Biochemist: Which surface does the binder cover? The target is a bacterial protein containing a resolvase/invertase-type recombinase catalytic domain: MLHKKLRLIGYVRSGGTSLNVEEQKQKIAEYCTEHDHKLVRYSAVDEGMPGLGLHDSLEALKDYDGIIAIDLNRYVKHHEDRLVDLRPLIQKILHEKKVLIAIDEQFETQTAQGQHTALDLLQEWSDRESTIMPPIHEHTDTSNY

The starting minibinder has 71 residues: SKEEFFQKLAFAVALFLASSTPEEVKEKKDRVLSILEKNKKNKRVREFREALKEGLGKGLDAAKEVVDKFL

Predicted starting complex, target first:
């Protein structure tokens, strides 16, 4: 189950979800209560796109155990290349041993549940591609650009 | 796209490493490598798997450096 009580900063960004700012805050607070985490504060709210609120949240991680948002999409600015934005976040989490929580993905790093979710994502994405793409045979296909 | 697909798999591996102790990584590394092997037709996945296998052999910190390089 949960191994430790975390001190978290809540990251909130409007847009790209059915939840408004206050609903996102409430969902984060409920999650923290439910999992016995301390929600220390929220970031400044970013409007529409990740910005100063995200930057300040990432700088604050040195003073907190982790960051929590309603989903991974909160951190994404480049909707057609989501990993451009997620890469710096994961690098920081990975090397600084901080916690990332994405409530809708049911993901919390540094836990058995987070590990299980990561393995399930790996398997799911592998299976989806294997089902869709032709096996083995490499077609030369200019539409891949 | 082939790059987007690679980045999804690499991201999932990064989350796995961030969620695991060295002992858990050792226990589950063959499962991770096997899933990547099933996708070896993708050049980036193939390159990542080979580097990750080498990094995992050295330890969790080395594996994390591999992921950092490829993400």
């Amino acid at each position: 189950m949960l191994h430790k009580k975390l001190r978290l900063i809540g990251y909130v960004r409007s847009g790209g979800t059915s939840l408004n700012v206050e609903e996102q805050k409430q969902k984060i607070a409920e999650y923290c209560t439910e999992h016995d985490h301390k929600l220390v504060r929220y970031s400044a709210v970013d409007e529409g796109m990740p910005g100063l609120g995200l930057h300040d949240s990432l700088e604050a991680l040195k003073d907190y155990d982790g960051i929590i948002a309603i989903d991974l999409n909160r951190y994404v600015k480049h909707h057609e290349d989501r990993l451009v934005d997620l890469r710096p976040l994961i690098q920081k989490i990975l090397h600084e041993k901080k916690v990332l929580i994405a409530i809708d993905e049911q993901f919390e790093t540094q836990t058995a549940q987070g590990q299980h979710t990561a393995l399930d994502l790996l398997q799911e994405w592998s299976d989806r591609e294997s089902t869709i793409m032709p096996p083995i045979h490499e077609h030369t296909d200019t539409s891949n650009y | 796209s082939k790059e987007e697909f690679f980045q999804k798999l690499a991201f999932a591996v990064a989350l796995f490493l961030a969620s695991s102790t060295p002992e858990e990584v050792k226990e589950k590394k063959d499962r991770v490598l096997s899933i990547l092997e099933k996708n070896k037709k993708n050049k980036r996945v193939r390159e990542f798997r080979e580097a990750l296998k080498e990094g995992l052999g050295k330890g969790l910190d080395a594996a994390k450096e591999v992921v950092d390089k490829f993400l």

Structural biologist: A largely hydrophobic, helical face, including target I90, L94, L119, L122 and W125, with polar Q91, Q115 and S126 around it. The binder lays its first helix there, flanked by its second and fourth. All structures and outcomes here are computed, and none is measured.

Biochemist: What happens with L15→N, R31→M and D68→Y in the binder?

Structural biologist: L15 packs against target I90 and F107, R31 against L119, and D68 hydrogen-bonds to Q91. The variant ranks far lower and has no reliable pose. Burying polar asparagine may be costly, but the three mutations are not separated.

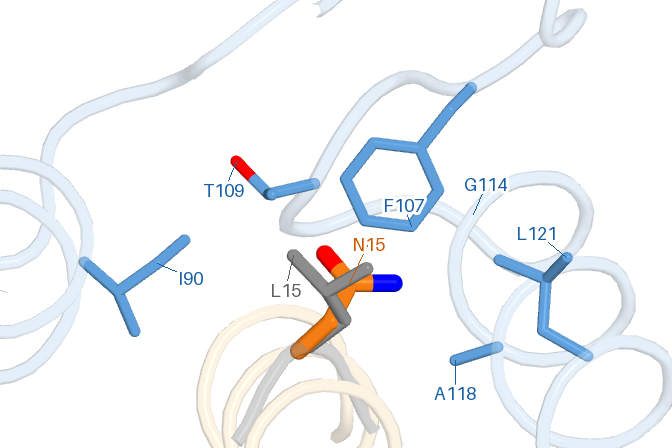
L15→N near target I90 and F107, overlaid on the earlier pose, with the old side chain gray, the new orange and target residues blue. Only one of the repeated predictions is pictured each time, with dashes for its possible hydrogen bonds; a bond that most other predictions lack is treated as absent in the text.

Biochemist: And E65→D alone, in helix 4?

Structural biologist: E65 has no lasting target contact. The calculation favors the mutation, which enters the baseline. D65 only grazes target H95, while binder A14 gains contact with I90. These small changes hardly explain the result.

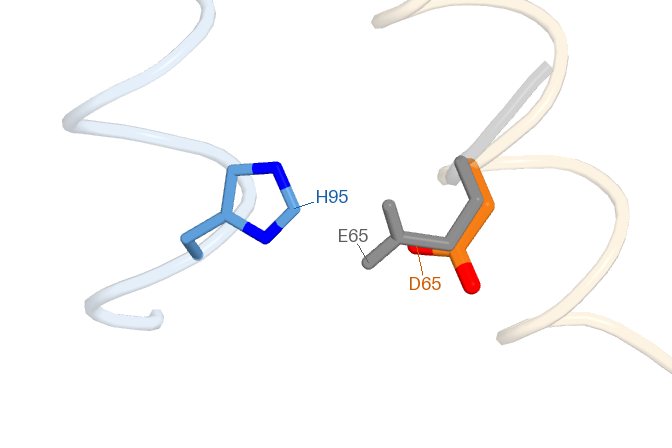
E65→D beside target H95.

Biochemist: What about V13→L, in helix 1?

Structural biologist: V13 rests on target L122. Predicted binding is much weaker, and the binder cannot be placed confidently. This single mutation keeps the hydrophobic chemistry, so leucine's size or shape probably fits poorly.

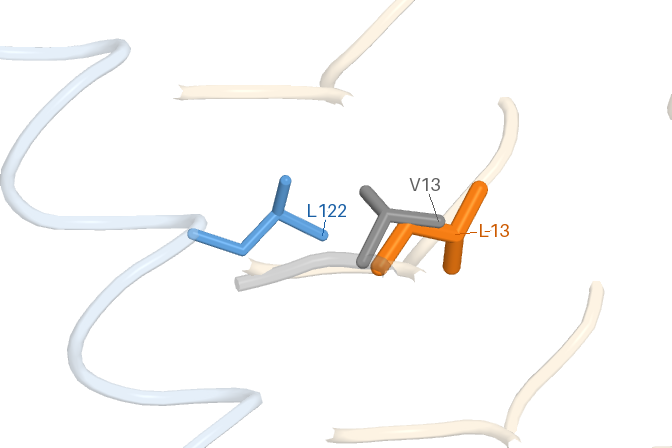
V13→L beside target L122.

Biochemist: How do K8→A, F11→H and A12→I fare?

Structural biologist: All three original residues touch target W125; F11 also reaches L83, L86 and I90, and A12 reaches L121 and L122. The set is strongly disfavored by the calculation, leaving no dependable pose. Isoleucine may crowd alanine's space, or histidine may be too polar for the patch.

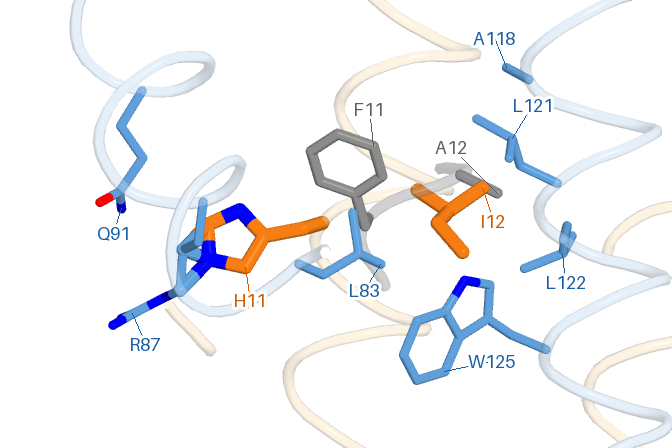
A12→I and F11→H near target L83, L121, L122 and W125.

Biochemist: Next, L9→V, F16→L and L36→Q?

Structural biologist: L9 lies against target L122, W125 and S126, F16 against Q115 and L119, and L36 brushes L122. This ranks far lower, with the placement uncertain. Shrinking two hydrophobic side chains could leave gaps, though neither is tested alone.

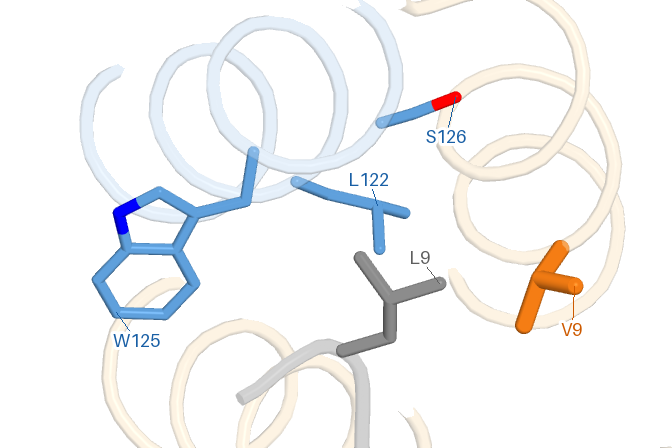
L9→V near target L122, W125 and S126, overlaid on the earlier pose.

Biochemist: Suppose we take L17→I, E24→L and D65→E.

Structural biologist: L17 and D65 skim target L94 and H95 respectively, and E24, in helix 2, hydrogen-bonds to Q115. Predicted binding is stronger, and all three are carried forward. I17 still skims L94, and E65 has no steady partner. L24 packs on target A112 and makes a backbone hydrogen bond to Q115, although binder K28 loses its bond there. The new nonpolar contact may help.

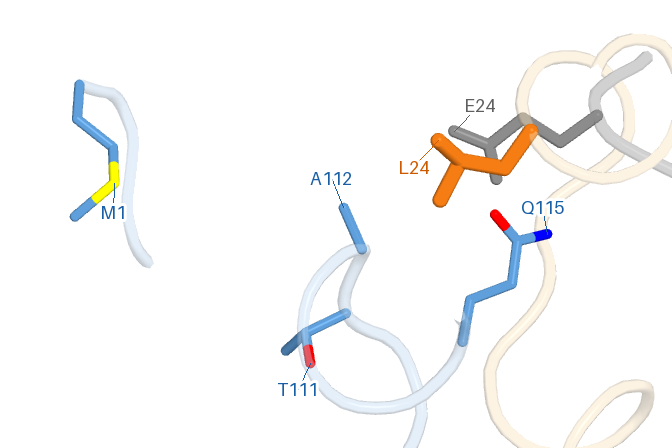
E24→L near target A112 and Q115.

Biochemist: Does E4→L matter?

Structural biologist: E4, early in helix 1, has no stable contact with the target. The rank is essentially unchanged, so the baseline stands. Leucine finds no partner either, and presumably has nothing to bury itself against.

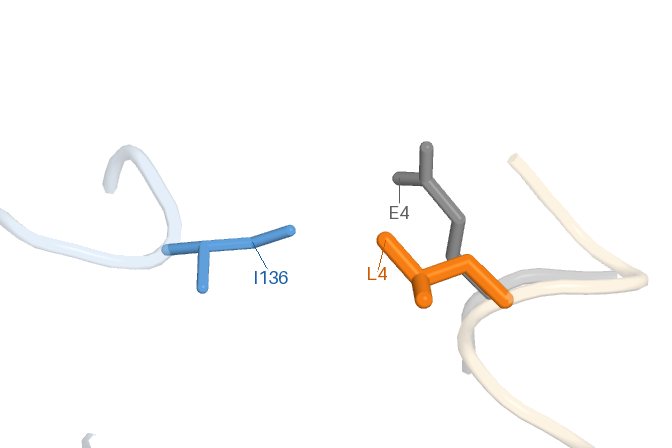
E4→L with target I136.

Biochemist: What if we reverse one mutation with L24→E?

Structural biologist: L24 contacts target A112 and Q115. The reversal ranks lower. E24 and binder K28 both hydrogen-bond to Q115, but the A112 packing goes, as does the bond from binder D68 to Q91. This isolates leucine's advantage over glutamate, and suggests that an uncharged side chain suits this spot.

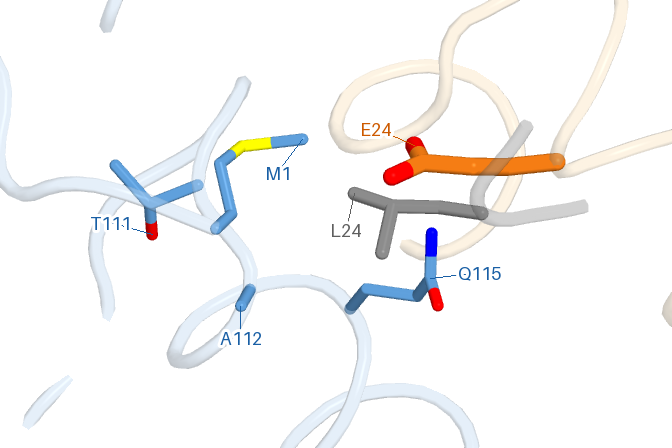
L24→E near target A112 and Q115.

Biochemist: And Q7→R, L24→Q and D68→M together?

Structural biologist: Q7 grazes target L83 and R87, L24 sits on A112, and D68 hydrogen-bonds to Q91. The combination is favored by the calculation and becomes the baseline. R7 packs on target L83 and L86 and hydrogen-bonds to the V84 backbone. Q24 bonds to Q115 without bringing a charge, and M68 covers I90, Q91 and H95. Longer side chains at 7 and 68 plausibly bury more nonpolar surface, but no one mutation can take the credit.

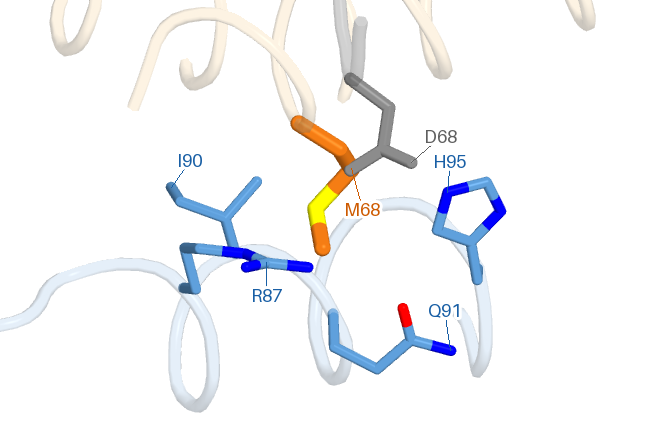
D68→M near target I90, Q91 and H95.

Biochemist: Then K8→L, L9→F and V67→A?

Structural biologist: K8 leans on target W125, L9 on L122, W125 and S126, and V67 on L94. Predicted binding is far weaker, and no trustworthy pose emerges. Phenylalanine could be too bulky, while alanine would cover less of L94.

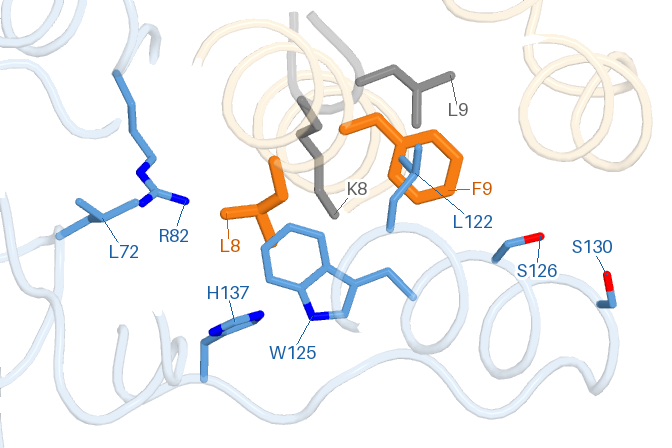
K8→L and L9→F near target L122, W125 and S126.

Biochemist: What about L9→F with K41→S and E65→D?

Structural biologist: L9 has those same partners, loop residue K41 forms a salt bridge with target E129, and E65 now hydrogen-bonds to H95. The variant ranks much lower. F9 keeps L122 and S126 but loses W125, the salt bridge disappears, and D65 only brushes H95. Any of these losses could matter. Aspartate's earlier benefit may depend on its surroundings.

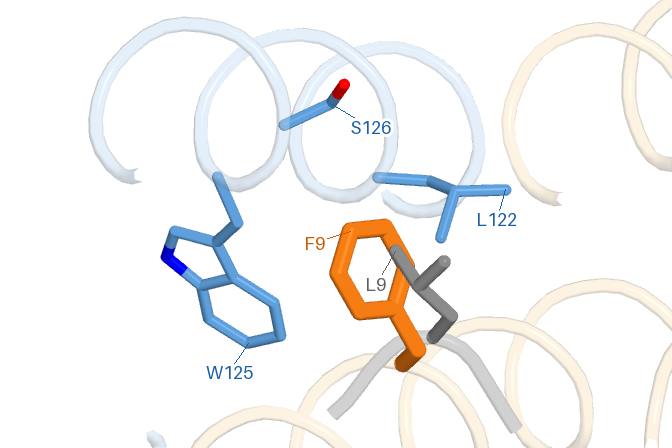
L9→F near target L122, W125 and S126.

Biochemist: How about E3→P, K8→I and R31→G?

Structural biologist: E3 lightly touches target L83, K8 packs on W125, and R31 on L119. The calculation strongly disfavors them and settles on no firm pose. Proline and glycine can destabilize helices, so the trouble may include the binder's own fold.

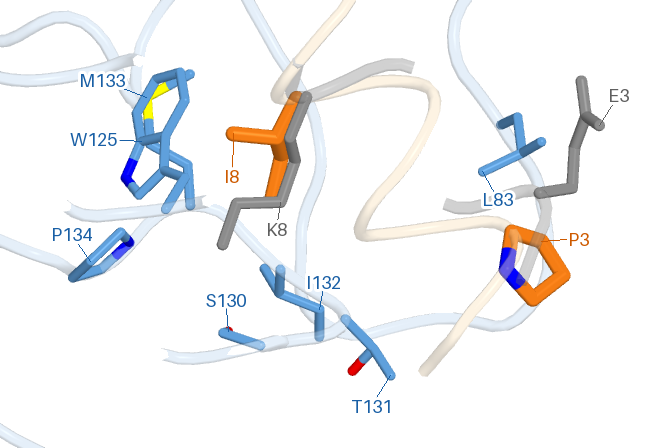
K8→I and E3→P near target L83 and W125, overlaid on the earlier pose.

Biochemist: And E4→N, F5→Q and F11→I?

Structural biologist: E4 has no steady partner, F5 covers target S126 and E129, and F11 reaches V76, L86, L89 and I90. Predicted binding is about the same, and the baseline is kept. N4 skims target H78, E80 and D81, Q5 retains E129, and I11 retains V76 and L86. Binder I35 and N39 gain contacts with S126, perhaps compensating. Neither aromatic ring seems indispensable in this combination.

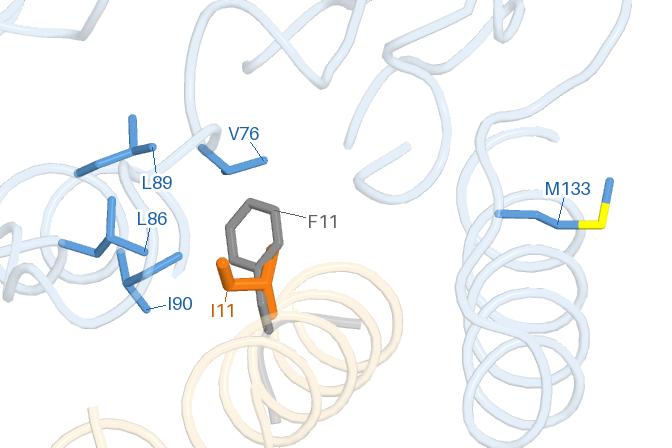
F11→I near target V76, L86, L89 and I90.

Biochemist: What does F11→I do alongside K8→S and S19→T?

Structural biologist: F11 has the same four partners, K8 lies on target W125, and S19 sits against G114 and Q115. This design ranks far lower. S8 still touches W125, but I11 keeps only V76. T19 adds target F107, T109 and a hydrogen bond to the Q115 backbone, while binder Q24 loses its Q115 bond and V67 leaves L94. Since I11 is tolerated in the previous step, suspicion falls on shortening residue 8 or enlarging residue 19.

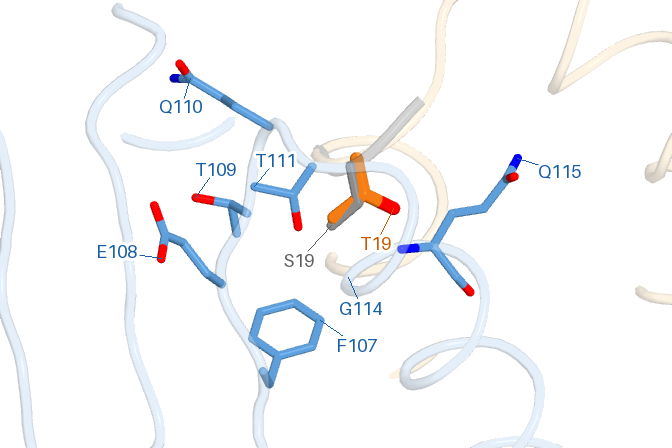
S19→T near target F107, T109, G114 and Q115.

Biochemist: Consider F5→E, L15→T and K64→L.

Structural biologist: F5 touches target S126 and E129, and L15 packs on L72 and F107. K64 lies along L94 and H95 and hydrogen-bonds to the L94 backbone. Predicted binding is much weaker, without a credible pose. Glutamate might repel E129, threonine might underfill a hydrophobic site, and leucine's side chain cannot hydrogen-bond.

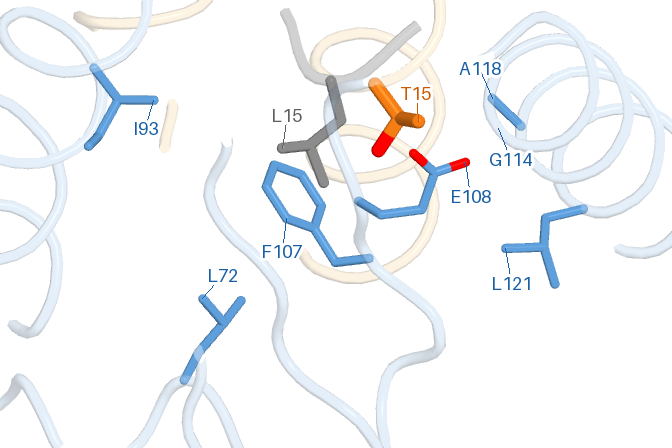
L15→T near target L72, I93 and F107.

Biochemist: What of L9→F, F11→R and A14→M?

Structural biologist: L9 meets target L122, W125 and S126, F11 the patch around L86, and A14 touches I90. They are heavily disfavored by the calculation, and the pose is unresolved. Arginine would bring charge among hydrophobic residues, and methionine may crowd I90. Every variant with F9 ranks far lower, though always with other mutations present.

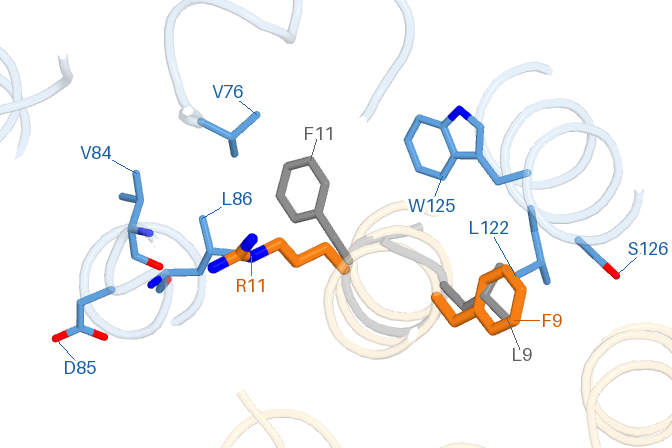
F11→R and L9→F near target V76, L86, L122 and W125, overlaid on the earlier pose.

Biochemist: And I35→L, K64→R and V67→A?

Structural biologist: I35 packs on target L122 and Q123, while K64 and V67 both hold L94. The result ranks far lower. L35 adds S126, but R64 gives up L94 and H95 to lie against target K97, another positive charge, and A67 hardly reaches L94. Losing hold of L94 is a likely cause.

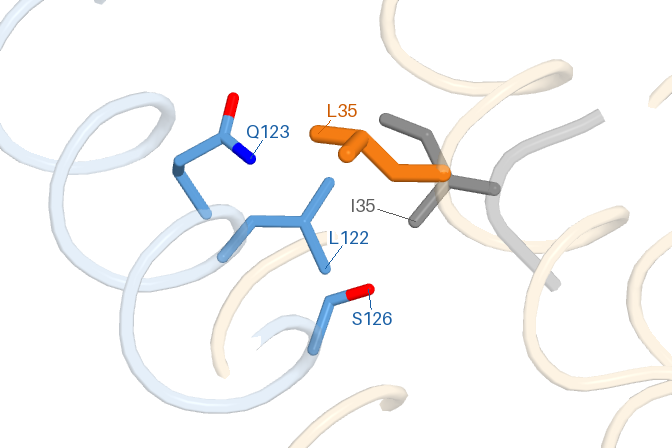
I35→L near target L122, Q123 and S126.

Biochemist: Which design is best overall?

Structural biologist: The baseline from step nine, which carries Q7→R, L17→I, E24→Q and D68→M. It ranks far higher than the start, with a confidently predicted interface. Its sequence is: SKEEFFRKLAFAVALFIASSTPEQVKEKKDRVLSILEKNKKNKRVREFREALKEGLGKGLDAAKEVVMKFL

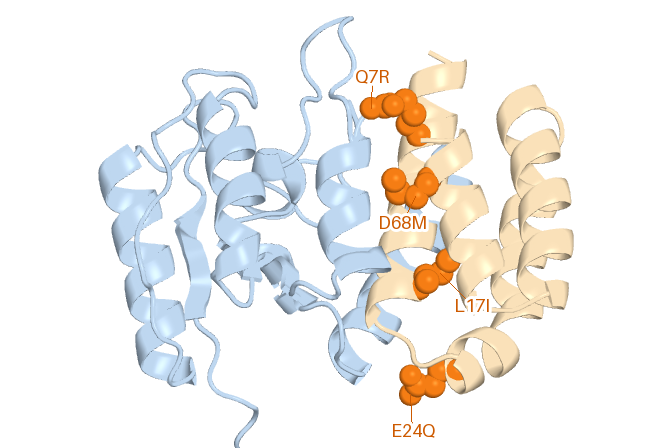
The final complex, with the target pale blue, the binder pale orange and side chains differing from the start as orange spheres.

Biochemist: So what does this target want from a binder?

Structural biologist: The predictions favor closely fitted hydrophobic side chains on helix 1: L9, A12 and V13 around target L122, a nonpolar residue 11 by L86, L15 against F107, and F16 against L119. Around that core, the preferred design has long side chains at 7, 8 and 68, uncharged leucine or glutamine at 24 near target Q115, K41 paired with E129, and K64 and V67 on L94.

They argue against leucine at 13 and against returning glutamate to 24. Less certainly, because the mutations come in groups, they discourage extra bulk at 9, 12, 14 or 19, polar residues at 11 or 15, helix breakers, and giving up the contacts with target L94.